The starting design is a 67-residue minibinder that lays its first and third helices against a mostly helical face of TsaB, dimerization subunit type 1 of the tRNA threonylcarbamoyltransferase complex, from the Terrabacteria group.

Target sequence: MKKLLIDTSTQVLMIILEEDDKVKDYILEVVIRDHSVKLMPSIETLLKRNQIDIQEIDQIIASEGPGSYTGVRIGVTVAKTLSYTLNIPLKKISSLEVISASYINQAKYIVPLIDARRGNVFSALYNVIDHKLNCIFEPQLYHFTDFIQQIIEVVKGDVIFVGYDNHKFKIEDPQFHFPFSLIEDFNPELVMTLDFERVANIHHLVPNYKRLTEAEMNLK

Starting design: SSSSFISIELISIIMYAAKNTKTEEEGLEMVKRLIKENGLKVDLSRKTIAFIRRILKFYKEEEELEQ

This is the structural model for those sequences.
Amino acid sequence: MKKLLIDTSTQVLMIILEEDDKVKDYILEVVIRDHSVKLMPSIETLLKRNQIDIQEIDQIIASEGPGSYTGVRIGVTVAKTLSYTLNIPLKKISSLEVISASYINQAKYIVPLIDARRGNVFSALYNVIDHKLNCIFEPQLYHFTDFIQQIIEVVKGDVIFVGYDNHKFKIEDPQFHFPFSLIEDFNPELVMTLDFERVANIHHLVPNYKRLTEAEMNLK
Amino acid sequence: SSSSFISIELISIIMYAAKNTKTEEEGLEMVKRLIKENGLKVDLSRKTIAFIRRILKFYKEEEELEQ
């Protein structure tokens, strides 16, 4: 069983190749501006250096976001196209869970952060139980300072904040920990232990035409 | 079952063409050119052309959602 995971929701391009329930290889790379230029060449490189033909892939997993609107769409479009072309299952996962996964063995409380501009974050509060992420505050857009107050009211222990944007949101508080080396801490085996959700029937796999206006996407 | 013309290189060419052209017909012409330029050994049979057109259409519909 060969699986391919794609996450383009942030400035970090992530591709994980799993074979027989073990990570075989991966790409984790900072991408400035254009995932569409890098994504397919990176998949080609990953498969070729492992001597795997694309037709050997049994399942595609894609991060659905939240994150960069353009970045999420590129990754989802490629994943859907591969699933459609190869006639294989497509599964989805929250980018916030993907970011959190490498820290499952390091903390009881994990807060993933994706910068959403203007003091806002896409975030959640997870509690780790039996090596699984359990949601206390659901994934959504939060105003960062308001969210910190909500966390303080619920969590009395240490909280680890994780994400590629930590340098923008650091707080001096003994309760709060902001690792600097998310790339060095990356654990693709833990990412592949997440509970991936099956996407509905591939024959009905059409883009979600619930288009967000610029105001709805908070682009302004 | 696998189809002998399906490869990661062909899929990559189709997606690149879809991103860099406005219409399906422009996309198809770019795919044909890139197949030749990259020395990809693919017969442009009716079946292969239909495959290319399906993927171009699918990808371009996804891009419309980004706008």

The binder's first helix lies across the target's M40, E44, K48 and L82, while its third runs past the target's T85, Y84, K80 and R73. The binder's N-terminal loop hydrogen-bonds to the target's Q55. Every structure and every shift in binding described here is computed, and none has been checked by measurement. Each mutant is compared with the parent, the best design up to that point.

Q: Does I8V, in the binder's first helix, favour binding or disfavour it?

A: It is predicted to disfavour it. Isoleucine rests against the target's M40, E44 and I54. Valine, one carbon shorter, keeps the last two but loses M40, and the binder's M15 slips off the target's L82. The smaller side chain may fit this spot less snugly.

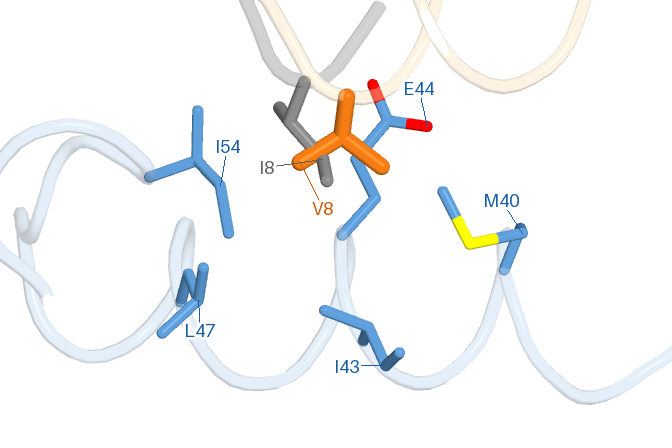
I8V beside the target's M40, E44 and I54, with the old side chain gray, the new one orange and the target's residues blue. Throughout, dashed lines are the polar contacts of just the one model drawn; the text follows the consensus of the predictions, so the two can differ.

Q: Do I6Y in the N-terminal loop and E9Q in the first helix together reduce the binder's affinity?

A: Yes, predicted affinity decreases. Tyrosine keeps isoleucine's backbone hydrogen bond to the target's Q55 but no longer nestles against it, and the binder's S3 loses its own bond to Q55. Neutral glutamine gives up glutamate's salt bridge with the target's K48. This mutant cannot tell us how much either replacement costs.

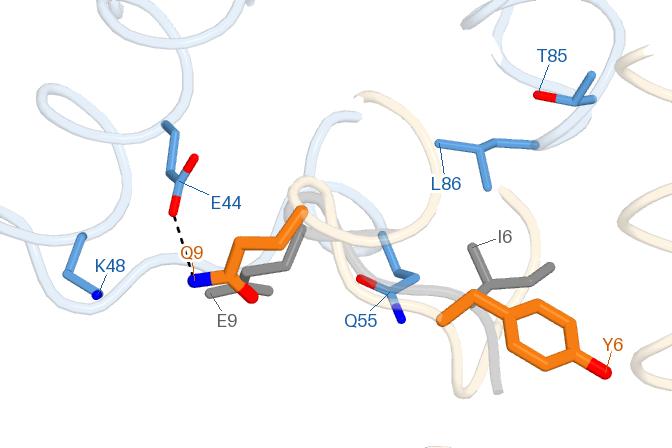
I6Y and E9Q with the target's E44, K48 and Q55.

Q: Would M15A, in the first helix, be considered an affinity-maturing change?

A: No, it sharply erodes predicted affinity. Methionine reaches in among the target's M40, V78, T81 and L82, a largely nonpolar patch. With alanine, the binder cannot be placed reliably, so there are no new contacts to inspect. A lone methyl group probably leaves too much of the patch uncovered.

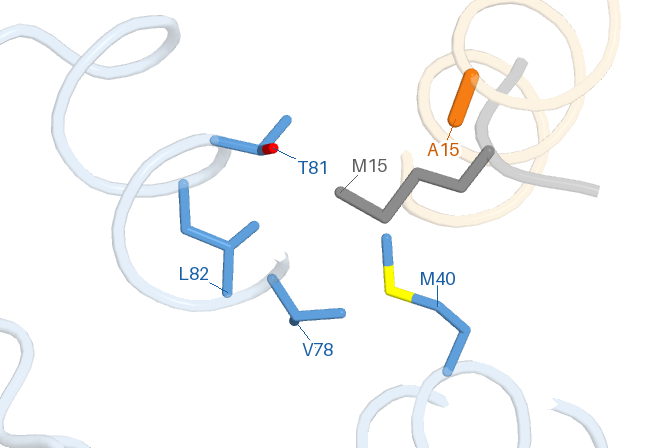
M15A with the target's M40, V78, T81 and L82.

Q: What happens to binding if we go with S4D, in the N-terminal loop?

A: It is predicted to improve. The replacement adds a negative charge, but neither serine nor aspartate holds a lasting contact with the target, so the contacts do not explain the gain. S4D is carried forward in the new parent.

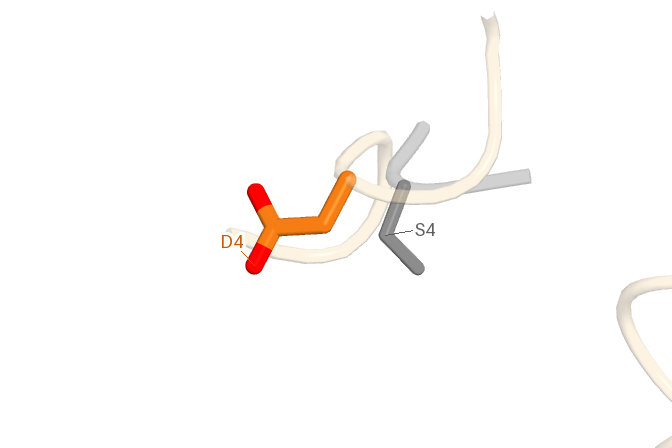
S4D, with no target residue close enough to be drawn.

Q: With D4 in place, does I8V favour binding or disfavour it?

A: It strongly disfavours it in the model. This time isoleucine and valine touch the same target residues, E44 and I54, so the earlier loss of M40 cannot be the whole story. The differences lie nearby: the binder's I11 trades the target's I54 for M40, and its S12 and M15 lose the target's E44 and L82, respectively. Valine may subtly alter how the helix sits.

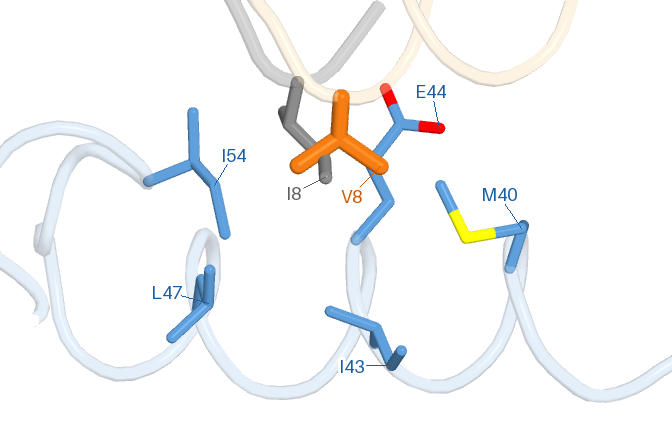
I8V with the target's M40, E44 and I54.

Q: Does E9K reduce the binder's affinity for the target?

A: Yes, computed affinity decreases. Reversing the charge swaps a salt bridge to the target's K48 for one to its E44, and the binder's S12 stops hydrogen-bonding to E44. The new pairing apparently does not make up for the old.

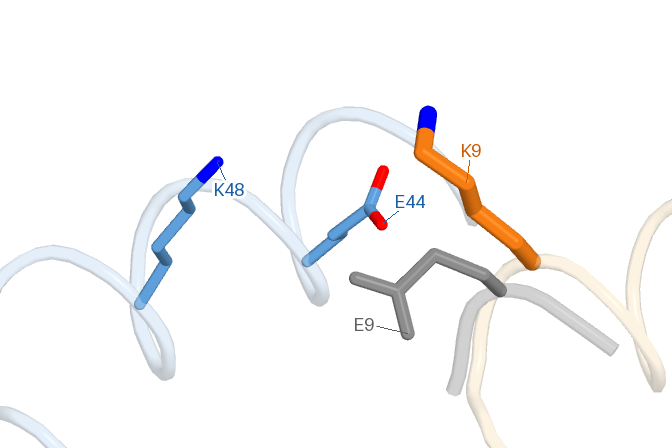
E9K with the target's E44 and K48.

Q: Would I8M count as an affinity-maturing change?

A: No, predicted affinity erodes badly. Methionine actually reaches further than isoleucine, adding the target's M40 and I43 to E44 and I54. Meanwhile the binder's S12 loses its hydrogen bond to the target's E44, and its E9 sits near that same negative residue. With both a shorter and a longer side chain faring worse, isoleucine's particular shape seems to matter.

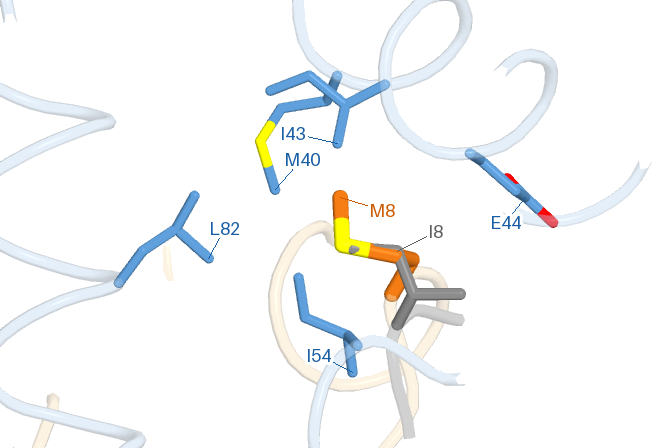
I8M with the target's M40, I43, E44 and I54.

Q: What happens to binding if we go with both I11V and M15V in the first helix?

A: It is predicted to weaken, and the binder settles in a different position. I11 lies against the target's I54 and T85, whereas V11 moves to M40, V78, T81 and L82, the patch the binder's M15 fills in the parent. V15 only grazes the target's S36, T77 and V78. The helix may be shifting to cover the vacated patch, though the two replacements cannot be judged separately.

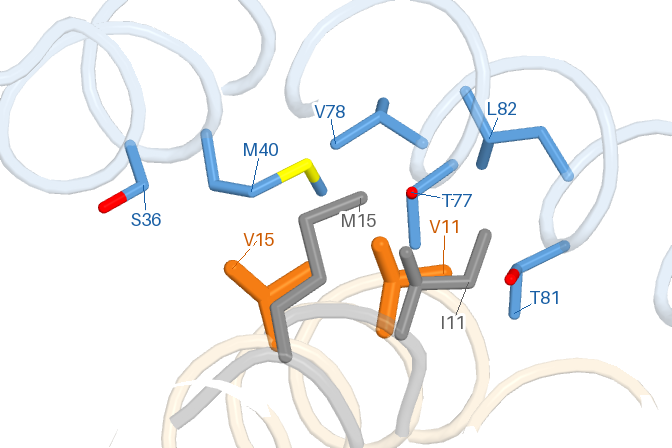
I11V and M15V with the target's M40, V78, T81 and L82, the old binder laid onto the new pose.

Q: Does I6V favour binding or disfavour it?

A: Neither, the prediction suggests. Like isoleucine, valine leans on the target's Q55 and hydrogen-bonds to it through the backbone. The binder's I11 loses touch with the target's I54, at no evident cost. A slightly smaller branched residue seems to serve here, but with no gain, the parent keeps I6.

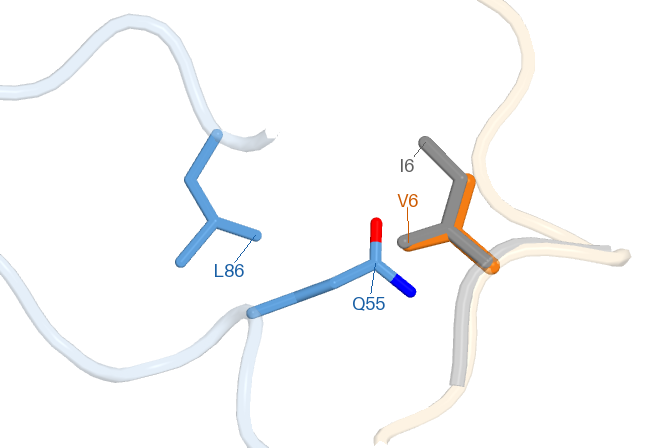
I6V with the target's Q55 and L86.

Q: Does I55R, in the third helix, reduce the binder's affinity?

A: Yes, predicted affinity falls steeply. Isoleucine sits against the target's Y84 and T85, and with arginine no dependable binding arrangement emerges. A long, charged side chain is probably a poor match for the aromatic ring and threonine methyl on offer here.

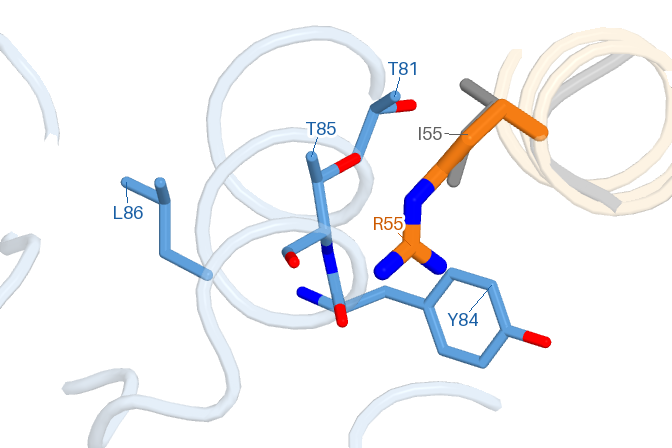
I55R with the target's T81, Y84, T85 and L86, the mutant laid onto the parent's pose.

Q: Would E63Q, in the third helix, be an affinity-maturing change?

A: No, modelled affinity stays flat. Glutamate only brushes the target's R73, and glutamine makes no persistent contact. The opposite charges evidently contribute little from such a glancing position. The parent is unchanged.

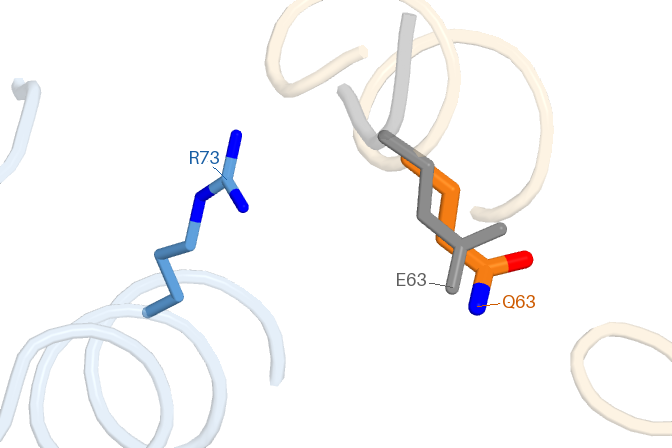
E63Q with the target's R73.

Q: What happens to binding if we go with E9H?

A: It gets weaker in the model. Histidine, usually uncharged, loses the salt bridge to the target's K48 and merely skims E44. The binder's I11, S12 and M15 also shed contacts. Glutamine (alongside I6Y), lysine and histidine all give up the K48 bridge and all fare worse, which suggests that this position wants a negative charge.

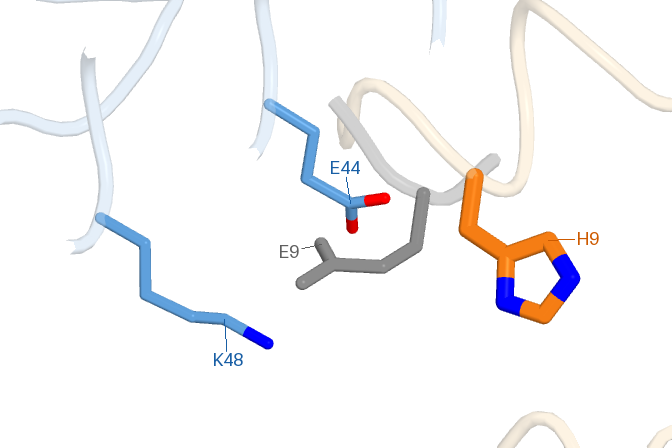
E9H with the target's E44 and K48.

Q: Do S3N in the N-terminal loop and L65K in the third helix together favour binding or disfavour it?

A: They are predicted to favour it. Asparagine makes the same backbone hydrogen bond to the target's Q55 as serine, and lysine, like leucine, hardly meets the target's H203. The contacts offer no explanation, and neither replacement can take the credit alone. Both join S4D in the new parent.

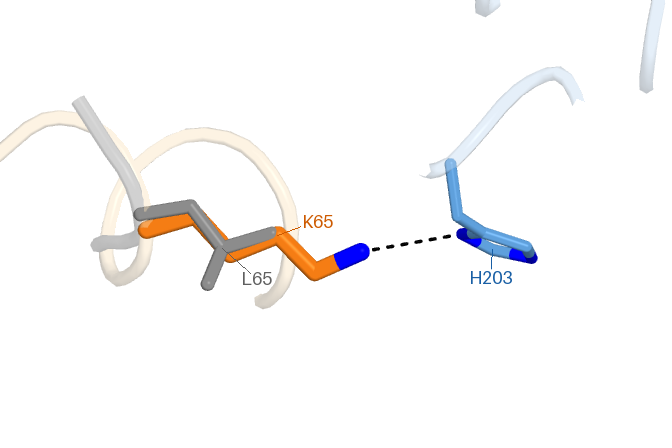
L65K with the target's H203.

Q: Does F51Q, in the third helix, reduce the binder's affinity?

A: Yes, affinity is expected to decrease. The phenylalanine ring covers the target's T85, which glutamine scarcely reaches. The binder's R54 and I55 also come away from the target's Y84. The ring probably supplies nonpolar contact of its own while helping its neighbours sit close.

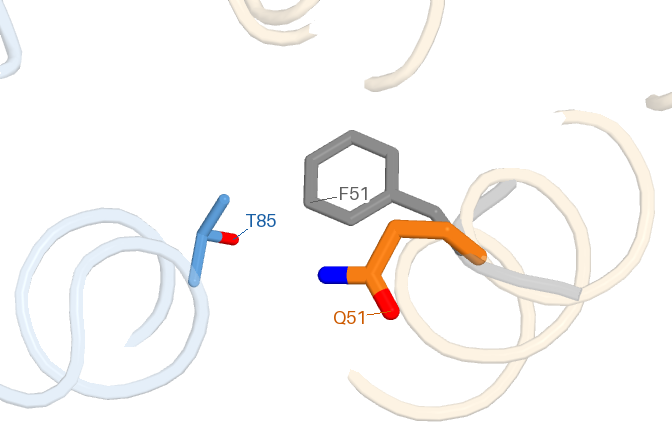
F51Q with the target's T85.

Q: Would E66L, near the end of the third helix, be considered an affinity-maturing change?

A: Yes, it matures predicted affinity. In the parent, glutamate lies against the target's R73 and P207 without forming a salt bridge. Leucine keeps both, adds the target's V206 and gains a backbone hydrogen bond to its Y69. Valine, proline and the carbon stem of an arginine plausibly suit a nonpolar partner better than an acid. The gain comes even though the binder's I8 loses the target's M40 and its S12 stops bonding to the target's E44. E66L is carried forward.

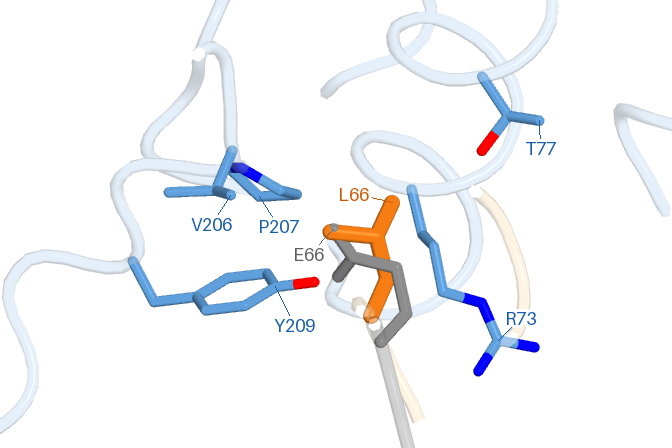
E66L with the target's R73, V206 and P207.

Q: What happens to binding if we go with M15E?

A: It is predicted to get much weaker. Glutamate keeps methionine's contact with the target's M40 but loses V78, T81 and L82. The binder's I11 picks up the target's M40 and L82, without rescuing the mutant. Taken with alanine and valine (the latter paired with I11V), this suggests that the patch needs a side chain that is both long and nonpolar.

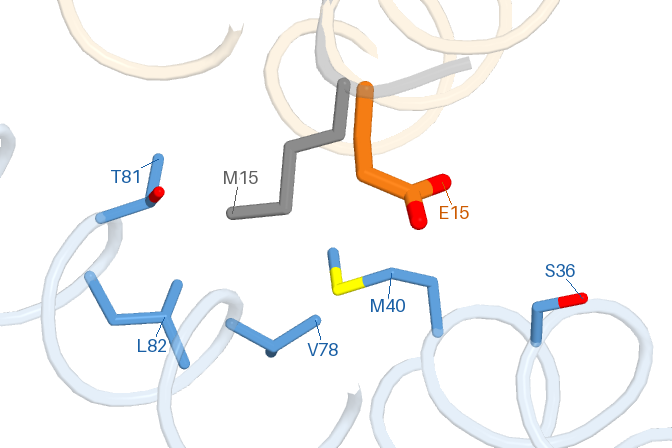
M15E with the target's M40, V78, T81 and L82.

The best design overall carries S3N, S4D, L65K and E66L. It is predicted to bind far better than the starting design, and its interface is modelled with confidence.

Final design: SSNDFISIELISIIMYAAKNTKTEEEGLEMVKRLIKENGLKVDLSRKTIAFIRRILKFYKEEEEKLQ

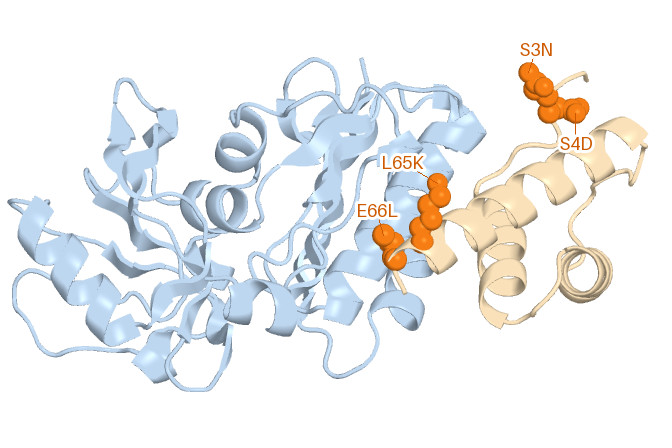
The whole final complex, with the target pale blue, the binder pale orange and the side chains that differ from the start as orange spheres.

So what does TsaB want from a binder? Above all, the predictions favour well-fitted nonpolar side chains. On the binder's first helix, that means a long one at M15, filling the target's M40, V78, T81 and L82 patch, and isoleucine at position 8, against the target's E44 and I54. On the third helix, it means F51 and I55 over the target's T85 and Y84, and L66 beside the target's V206 and P207.

Among polar contacts, the predictions favour an acid at binder position 9, paired with the target's K48. The binder's F58, Y59 and E62 also line the interface, with E62 bridging to the target's K80, but their importance is untested. Binder positions 6 and 63 tolerate conservative replacements. D4 and the N3/K65 pair are favoured for reasons the contacts do not reveal.

The changes to avoid, going by these predictions, are shrinking M15, putting a charge at 15 or 55, resizing I8, swapping the F51 ring for a polar side chain, and neutralising or reversing the charge at E9.